The target is a pentatricopeptide repeat-containing protein from Rotaria sordida.

Target sequence: MKKTFQLSDKLKQTQKNLESDPITFSCVLYSAAKMTHIDRCQEILNDLNSSTIHLDNHPILQINLINALGKCGDIITAQKIFDQITLRRATGIYNALMKGYIYAQTPLIALSIFDTIPKPDAMSYLICN

Starting nanobody, numbered sequentially along its chain: QVQLVESGGGLVQSGDSLRLSCTASGRLSGNYLVGWYRQAPGKRRELVADIYNERGTNYADSVKGRFTISRDNTKDTVYLQMNSLKPEDTAVYYCNALRPPPFEEYWGKGTQVTVSS

All structures and binding outcomes here are computed predictions, with nothing measured in the laboratory.

The first variant makes the change R55Q in the nanobody's CDR2, where the arginine rests against target L111 and forms a salt bridge with target D115. The calculation disfavors it, and no reliable pose emerges. Glutamine is shorter and uncharged, so losing the salt bridge is a likely cause.

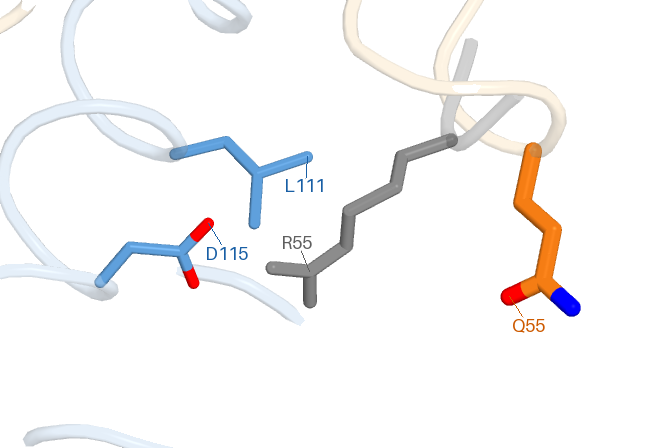
R55Q beside target L111 and D115, with the old side chain gray, the new one orange and target residues blue. The close-ups each come from a single predicted structure, whose polar contacts are dashed; only those that persist from model to model count as bonds in the text.

Y52H, also in CDR2, replaces a tyrosine that lies across target L108, L111 and S112 and both touches and hydrogen-bonds to D115. This is expected to hurt, and the starting design stays. The variant cannot be placed with confidence; histidine's smaller ring may be unable to cover the leucines while reaching the aspartate.

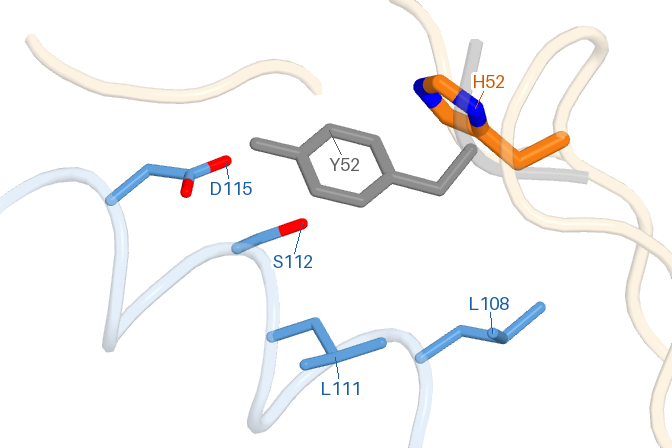
Y52H with target L108, L111, S112 and D115.

In CDR3, F103M changes a phenylalanine that contacts target Q79, I109 and I113. The change is predicted to be advantageous and is carried forward. Methionine keeps Q79 and gives up the isoleucines, while its backbone gains a hydrogen bond to target D83. A flexible side chain may let the loop settle more comfortably than a rigid ring does.

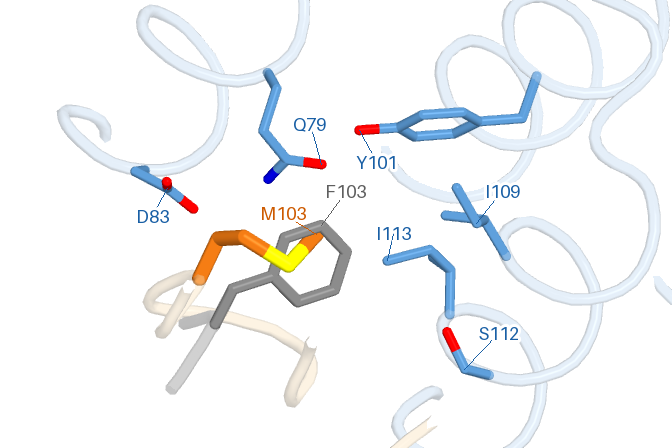
F103M with target Q79, D83, I109 and I113.

P101R alters a CDR3 proline that, in the best design so far, sits against target F82 and T116. It is disfavored by the calculation. Arginine touches T116 and hydrogen-bonds to its backbone, but the F82 contact disappears, as does the bond from binder M103 to target D83. The new polar contact apparently does not repay those losses.

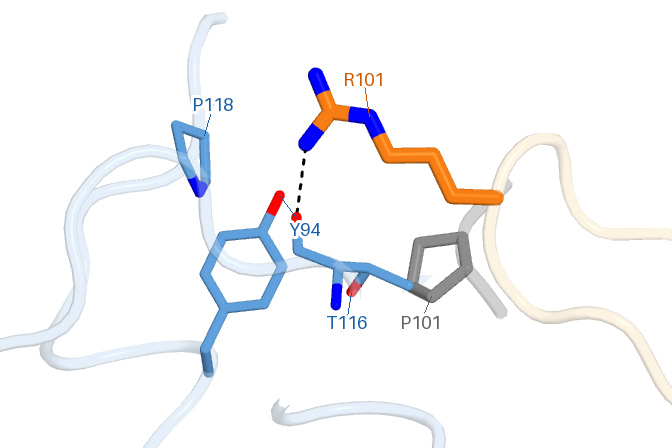
P101R near target Y94, T116 and P118, with the old binder laid onto the new pose.

G56I puts a branched side chain on a CDR2 glycine that only grazes target L108. The prediction is that this is highly damaging, and no dependable pose is found. Glycine can adopt backbone angles that other residues resist, so isoleucine may distort the loop carrying binder Y52 and R55.

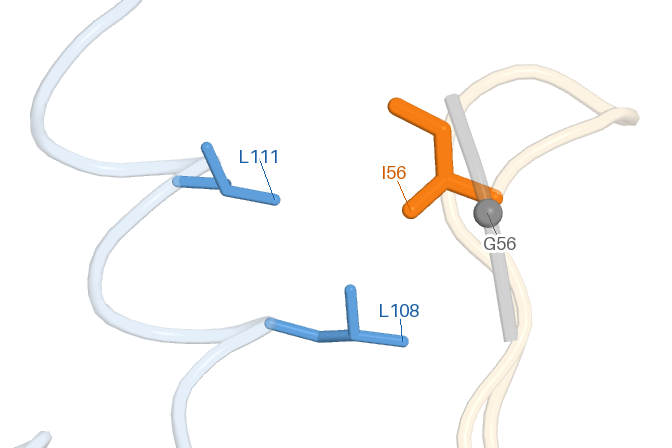
G56I near target L108 and L111.

The next variant pairs T57Q with P101Y. Binder T57, in CDR2, just brushes target L108, while P101 contacts F82 and T116. Together the changes are expected to hurt badly. Tyrosine could be too bulky here, but with no trustworthy pose and no test of either change alone, the blame cannot be assigned.

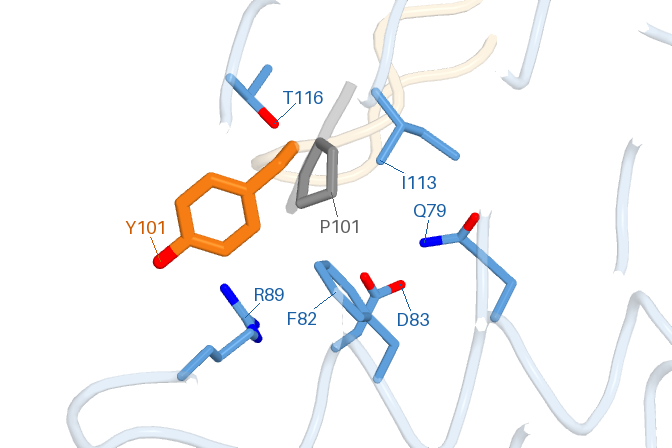
P101Y amid target residues including F82, I113 and T116.

P101V exchanges the same proline, with its contacts to target F82 and T116, for valine. The calculation favors this variant, which becomes the best design so far. Valine keeps those contacts and adds I113. Neighboring binder P100 gains contact with target I109 and a backbone hydrogen bond to Q79, although M103 loses its bond to D83. A compact, branched hydrophobic group seems to fit this largely nonpolar patch better than proline or arginine.

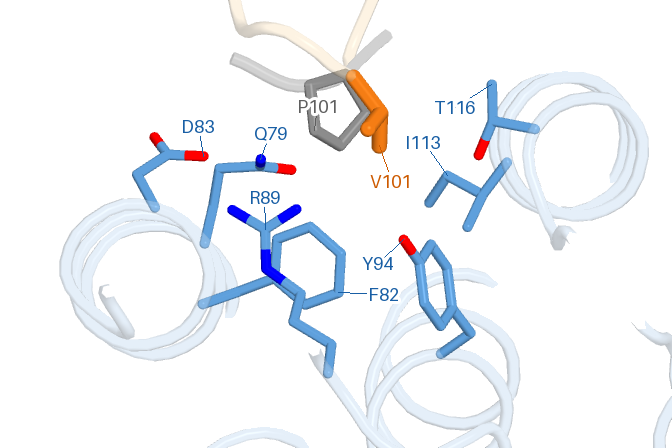
P101V amid target residues including Q79, F82, I113 and T116.

R55Y offers an aromatic ring in place of the arginine that touches target L111 and pairs with D115. The change is predicted to be damaging. Tyrosine makes no lasting contact with the target, suggesting that bulk and a hydroxyl cannot stand in for a flexible, positively charged chain.

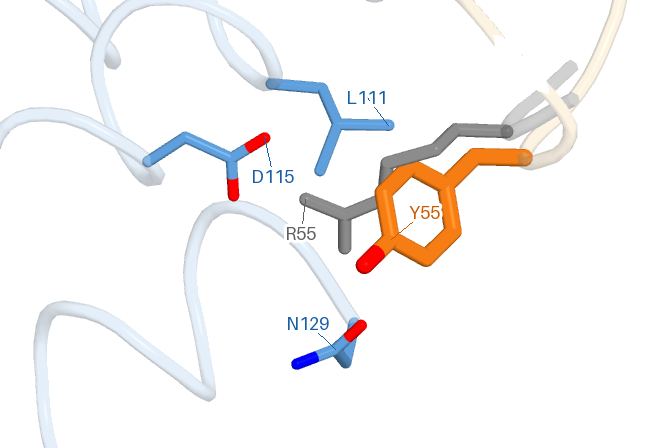
R55Y with target L111, D115 and N129.

G30S and V34M arrive together in CDR1, at positions where neither original residue consistently touches the target. The pair is expected to help, and both changes join the best design so far. The new residues make no steady contact either, so the contacts do not explain the gain. An effect on the nanobody's own shape is possible, but neither change can be credited individually.

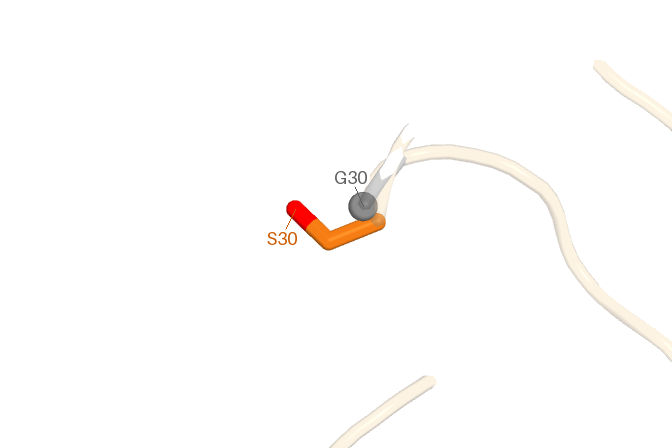
G30S, with no target residue close enough to be drawn.

D50N removes the charge from a CDR2 aspartate lying against target L108. It is predicted to be tolerated, with essentially no difference, so the aspartate is retained. Asparagine has a similar shape and makes the same contact, which suggests that the negative charge matters little here.

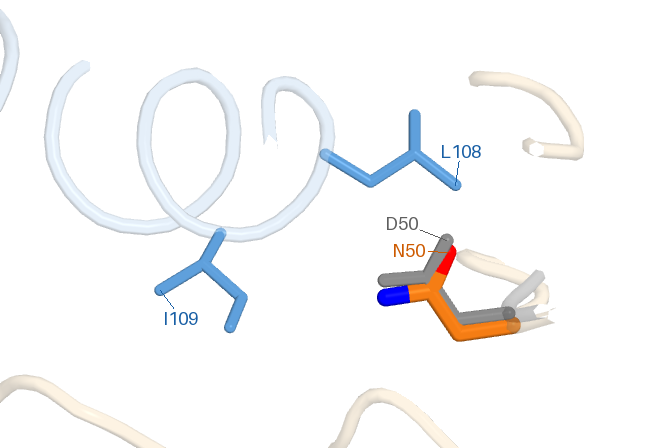
D50N beside target L108 and I109.

P100V changes the CDR3 proline that contacts target I109, S112 and I113 and hydrogen-bonds through its backbone to Q79. The calculation strongly disfavors it. Valine keeps the hydrogen bond and the isoleucines and reaches the target's Y101, but both it and binder L33 lose touch with S112. Proline's ring may hold the loop in a shape that seats the wider interface. The same substitution can thus fare very differently at adjacent positions.

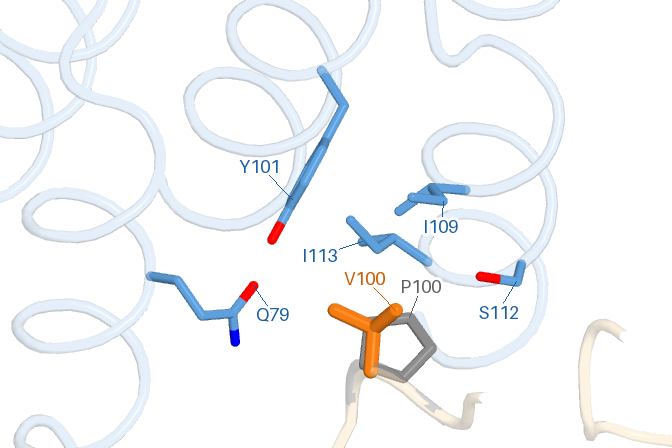
P100V with target Q79, Y101, I109, S112 and I113.

R55M puts a long, uncharged chain where arginine meets target L111 and D115. This is expected to hurt. Methionine preserves the L111 contact but cannot form the salt bridge. Taken with the glutamine and tyrosine variants, this points to charge pairing as the arginine's main contribution.

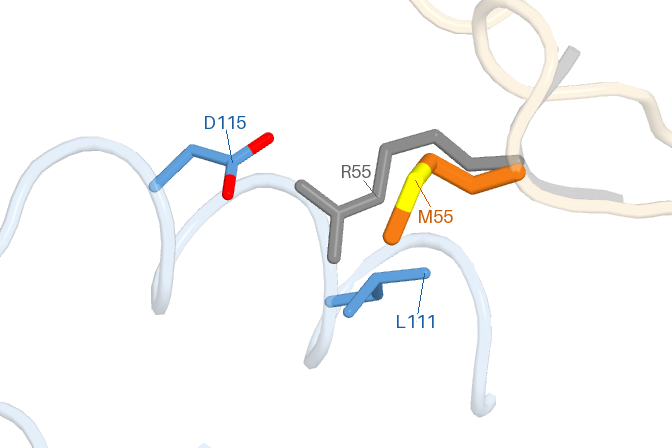
R55M beside target L111 and D115.

D50H and Y52T are made together. The aspartate touches target L108, and the tyrosine spans L108, L111, S112 and D115, hydrogen-bonding to the last. The combination is predicted to be severely damaging. H50 contacts T106 and I109 instead, and T52 retains only L108. Binder R55 loses both L111 and its salt bridge, and L33 loses S112. Shrinking the tyrosine plausibly loosens the surrounding interface, though the histidine may share responsibility.

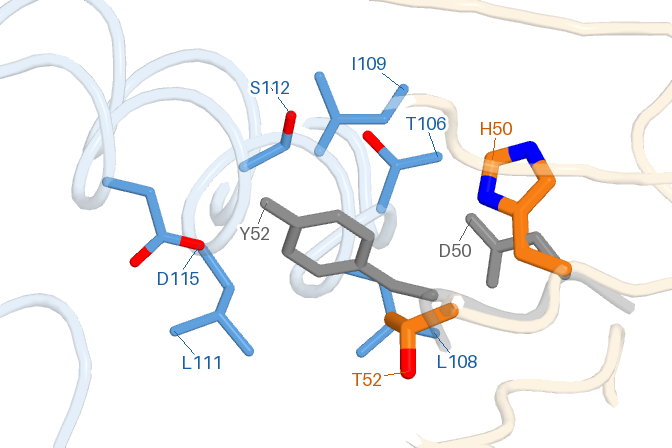
Y52T and D50H with target residues including T106, L108, I109 and D115.

N31Y enlarges a CDR1 residue that has only a glancing contact with target S112. The variant is disfavored by the calculation. Tyrosine likewise just skims S112, so the larger ring gains nothing, and the contacts leave the decline unexplained.

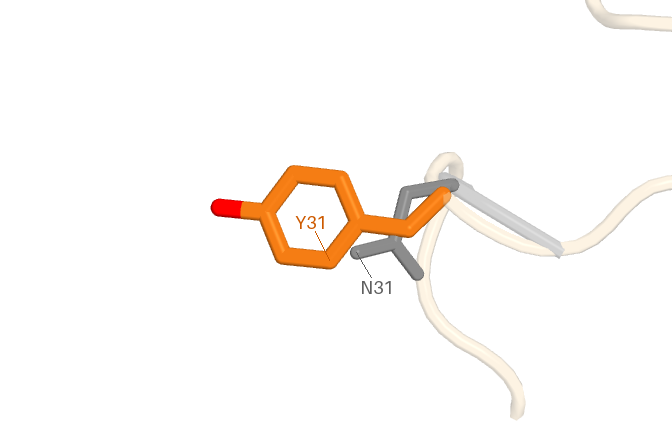
N31Y, with no target residue near enough to be shown.

Another variant combines L33M with Y52Q. The CDR1 leucine lies against target L108, I109 and S112, while the tyrosine covers L108, L111 and S112 and bonds to D115. These changes are expected to hurt greatly, and the model finds no convincing pose. Losing the aromatic ring would fit the other results at position 52, but the effect of L33M cannot be separated out.

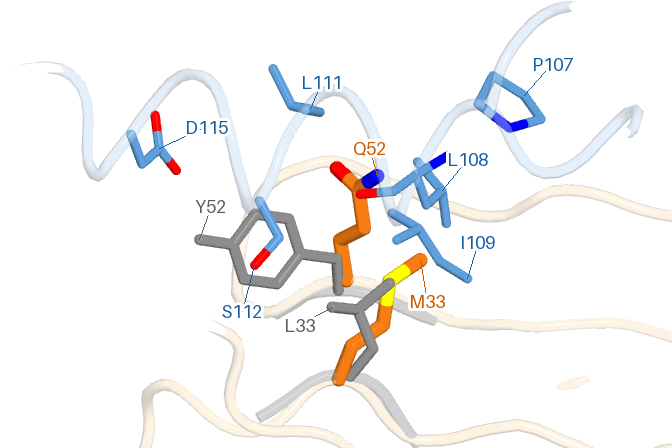
Y52Q and L33M near target L108, I109, S112 and D115, with the variant laid onto the earlier design's pose.

R55G with V101G strips away the arginine that engages target L111 and D115 and the valine that contacts F82, I113 and T116. The calculation weighs heavily against the pair, and the pose is uncertain. Both CDR2 and CDR3 probably lose an anchor, and glycine may also make the loops floppier.

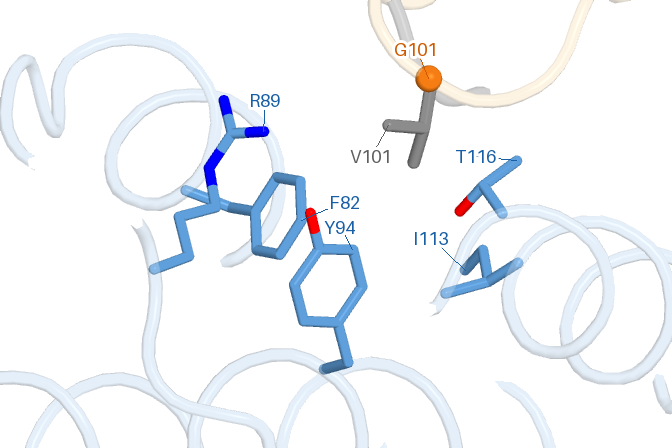
V101G near target F82, I113 and T116, with the variant laid onto the earlier design's pose.

D50Y and N58V alter CDR2 residues that both touch target L108, with N58 also reaching P107. The prediction is that this pairing is damaging. Y50 contacts T106 and L108 and hydrogen-bonds to the L108 backbone, while V58 keeps L108 but loses P107. That loss, or crowding by the tyrosine, may outweigh the new bond; the variant cannot distinguish the two.

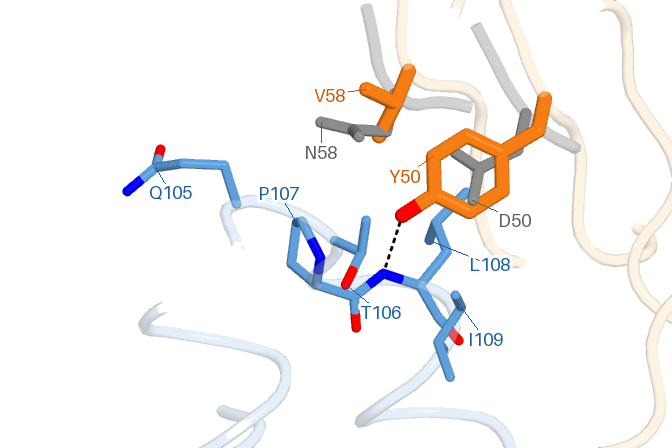
D50Y and N58V with target residues including T106, P107 and L108.

V101G alone removes the side chain that sits against target F82, I113 and T116. Even with R55 intact, it is expected to hurt a great deal. Glycine merely brushes Q79, F82 and D83. Binder P102 now touches target D83 and M103 regains its backbone bond there, but P100 loses I109 and its bond to Q79, and L33 loses S112. The loop appears to shift toward D83 without valine's hydrophobic anchor, and the new contacts do not compensate.

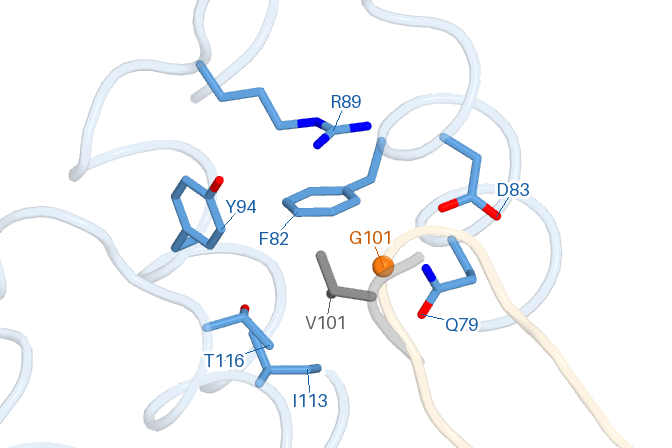
V101G amid target residues including Q79, F82, D83, I113 and T116.

The best design overall carries G30S, V34M, P101V and F103M. The calculation favors it over the starting nanobody by a wide margin, although confidence in its predicted interface is only moderate.

Final sequence: QVQLVESGGGLVQSGDSLRLSCTASGRLSSNYLMGWYRQAPGKRRELVADIYNERGTNYADSVKGRFTISRDNTKDTVYLQMNSLKPEDTAVYYCNALRPVPMEEYWGKGTQVTVSS

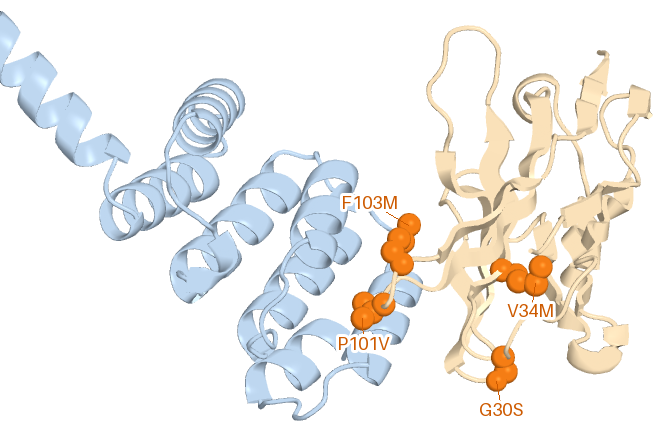
The whole final complex, with the target pale blue, the binder pale orange and the side chains that differ from the start as orange spheres.

For this target, the predictions favor a binder that covers the helical surface from L108 to T116 and extends to Q79 and F82. In CDR2, they favor tyrosine at 52, lying over target L108 and L111 while hydrogen-bonding to D115, and a positively charged arginine at 55 to pair with that same aspartate. Position 50 accepts either aspartate or asparagine. Binder L33, N58 and L98 complete the cover of target P107, L108 and I109, though none was changed on its own.

In CDR3, the predictions favor proline at 100, a compact hydrophobic valine at 101 against target F82, I113 and T116, and methionine over phenylalanine at 103. Away from the contacts, they favor S30 and M34 as a pair. They argue against removing the charge at 55, shrinking the ring at 52, adding bulk at 31 or 56, and placing glycine or a long charged chain at 101. An added hydrogen bond is not favored in itself when existing packing is given up to make it.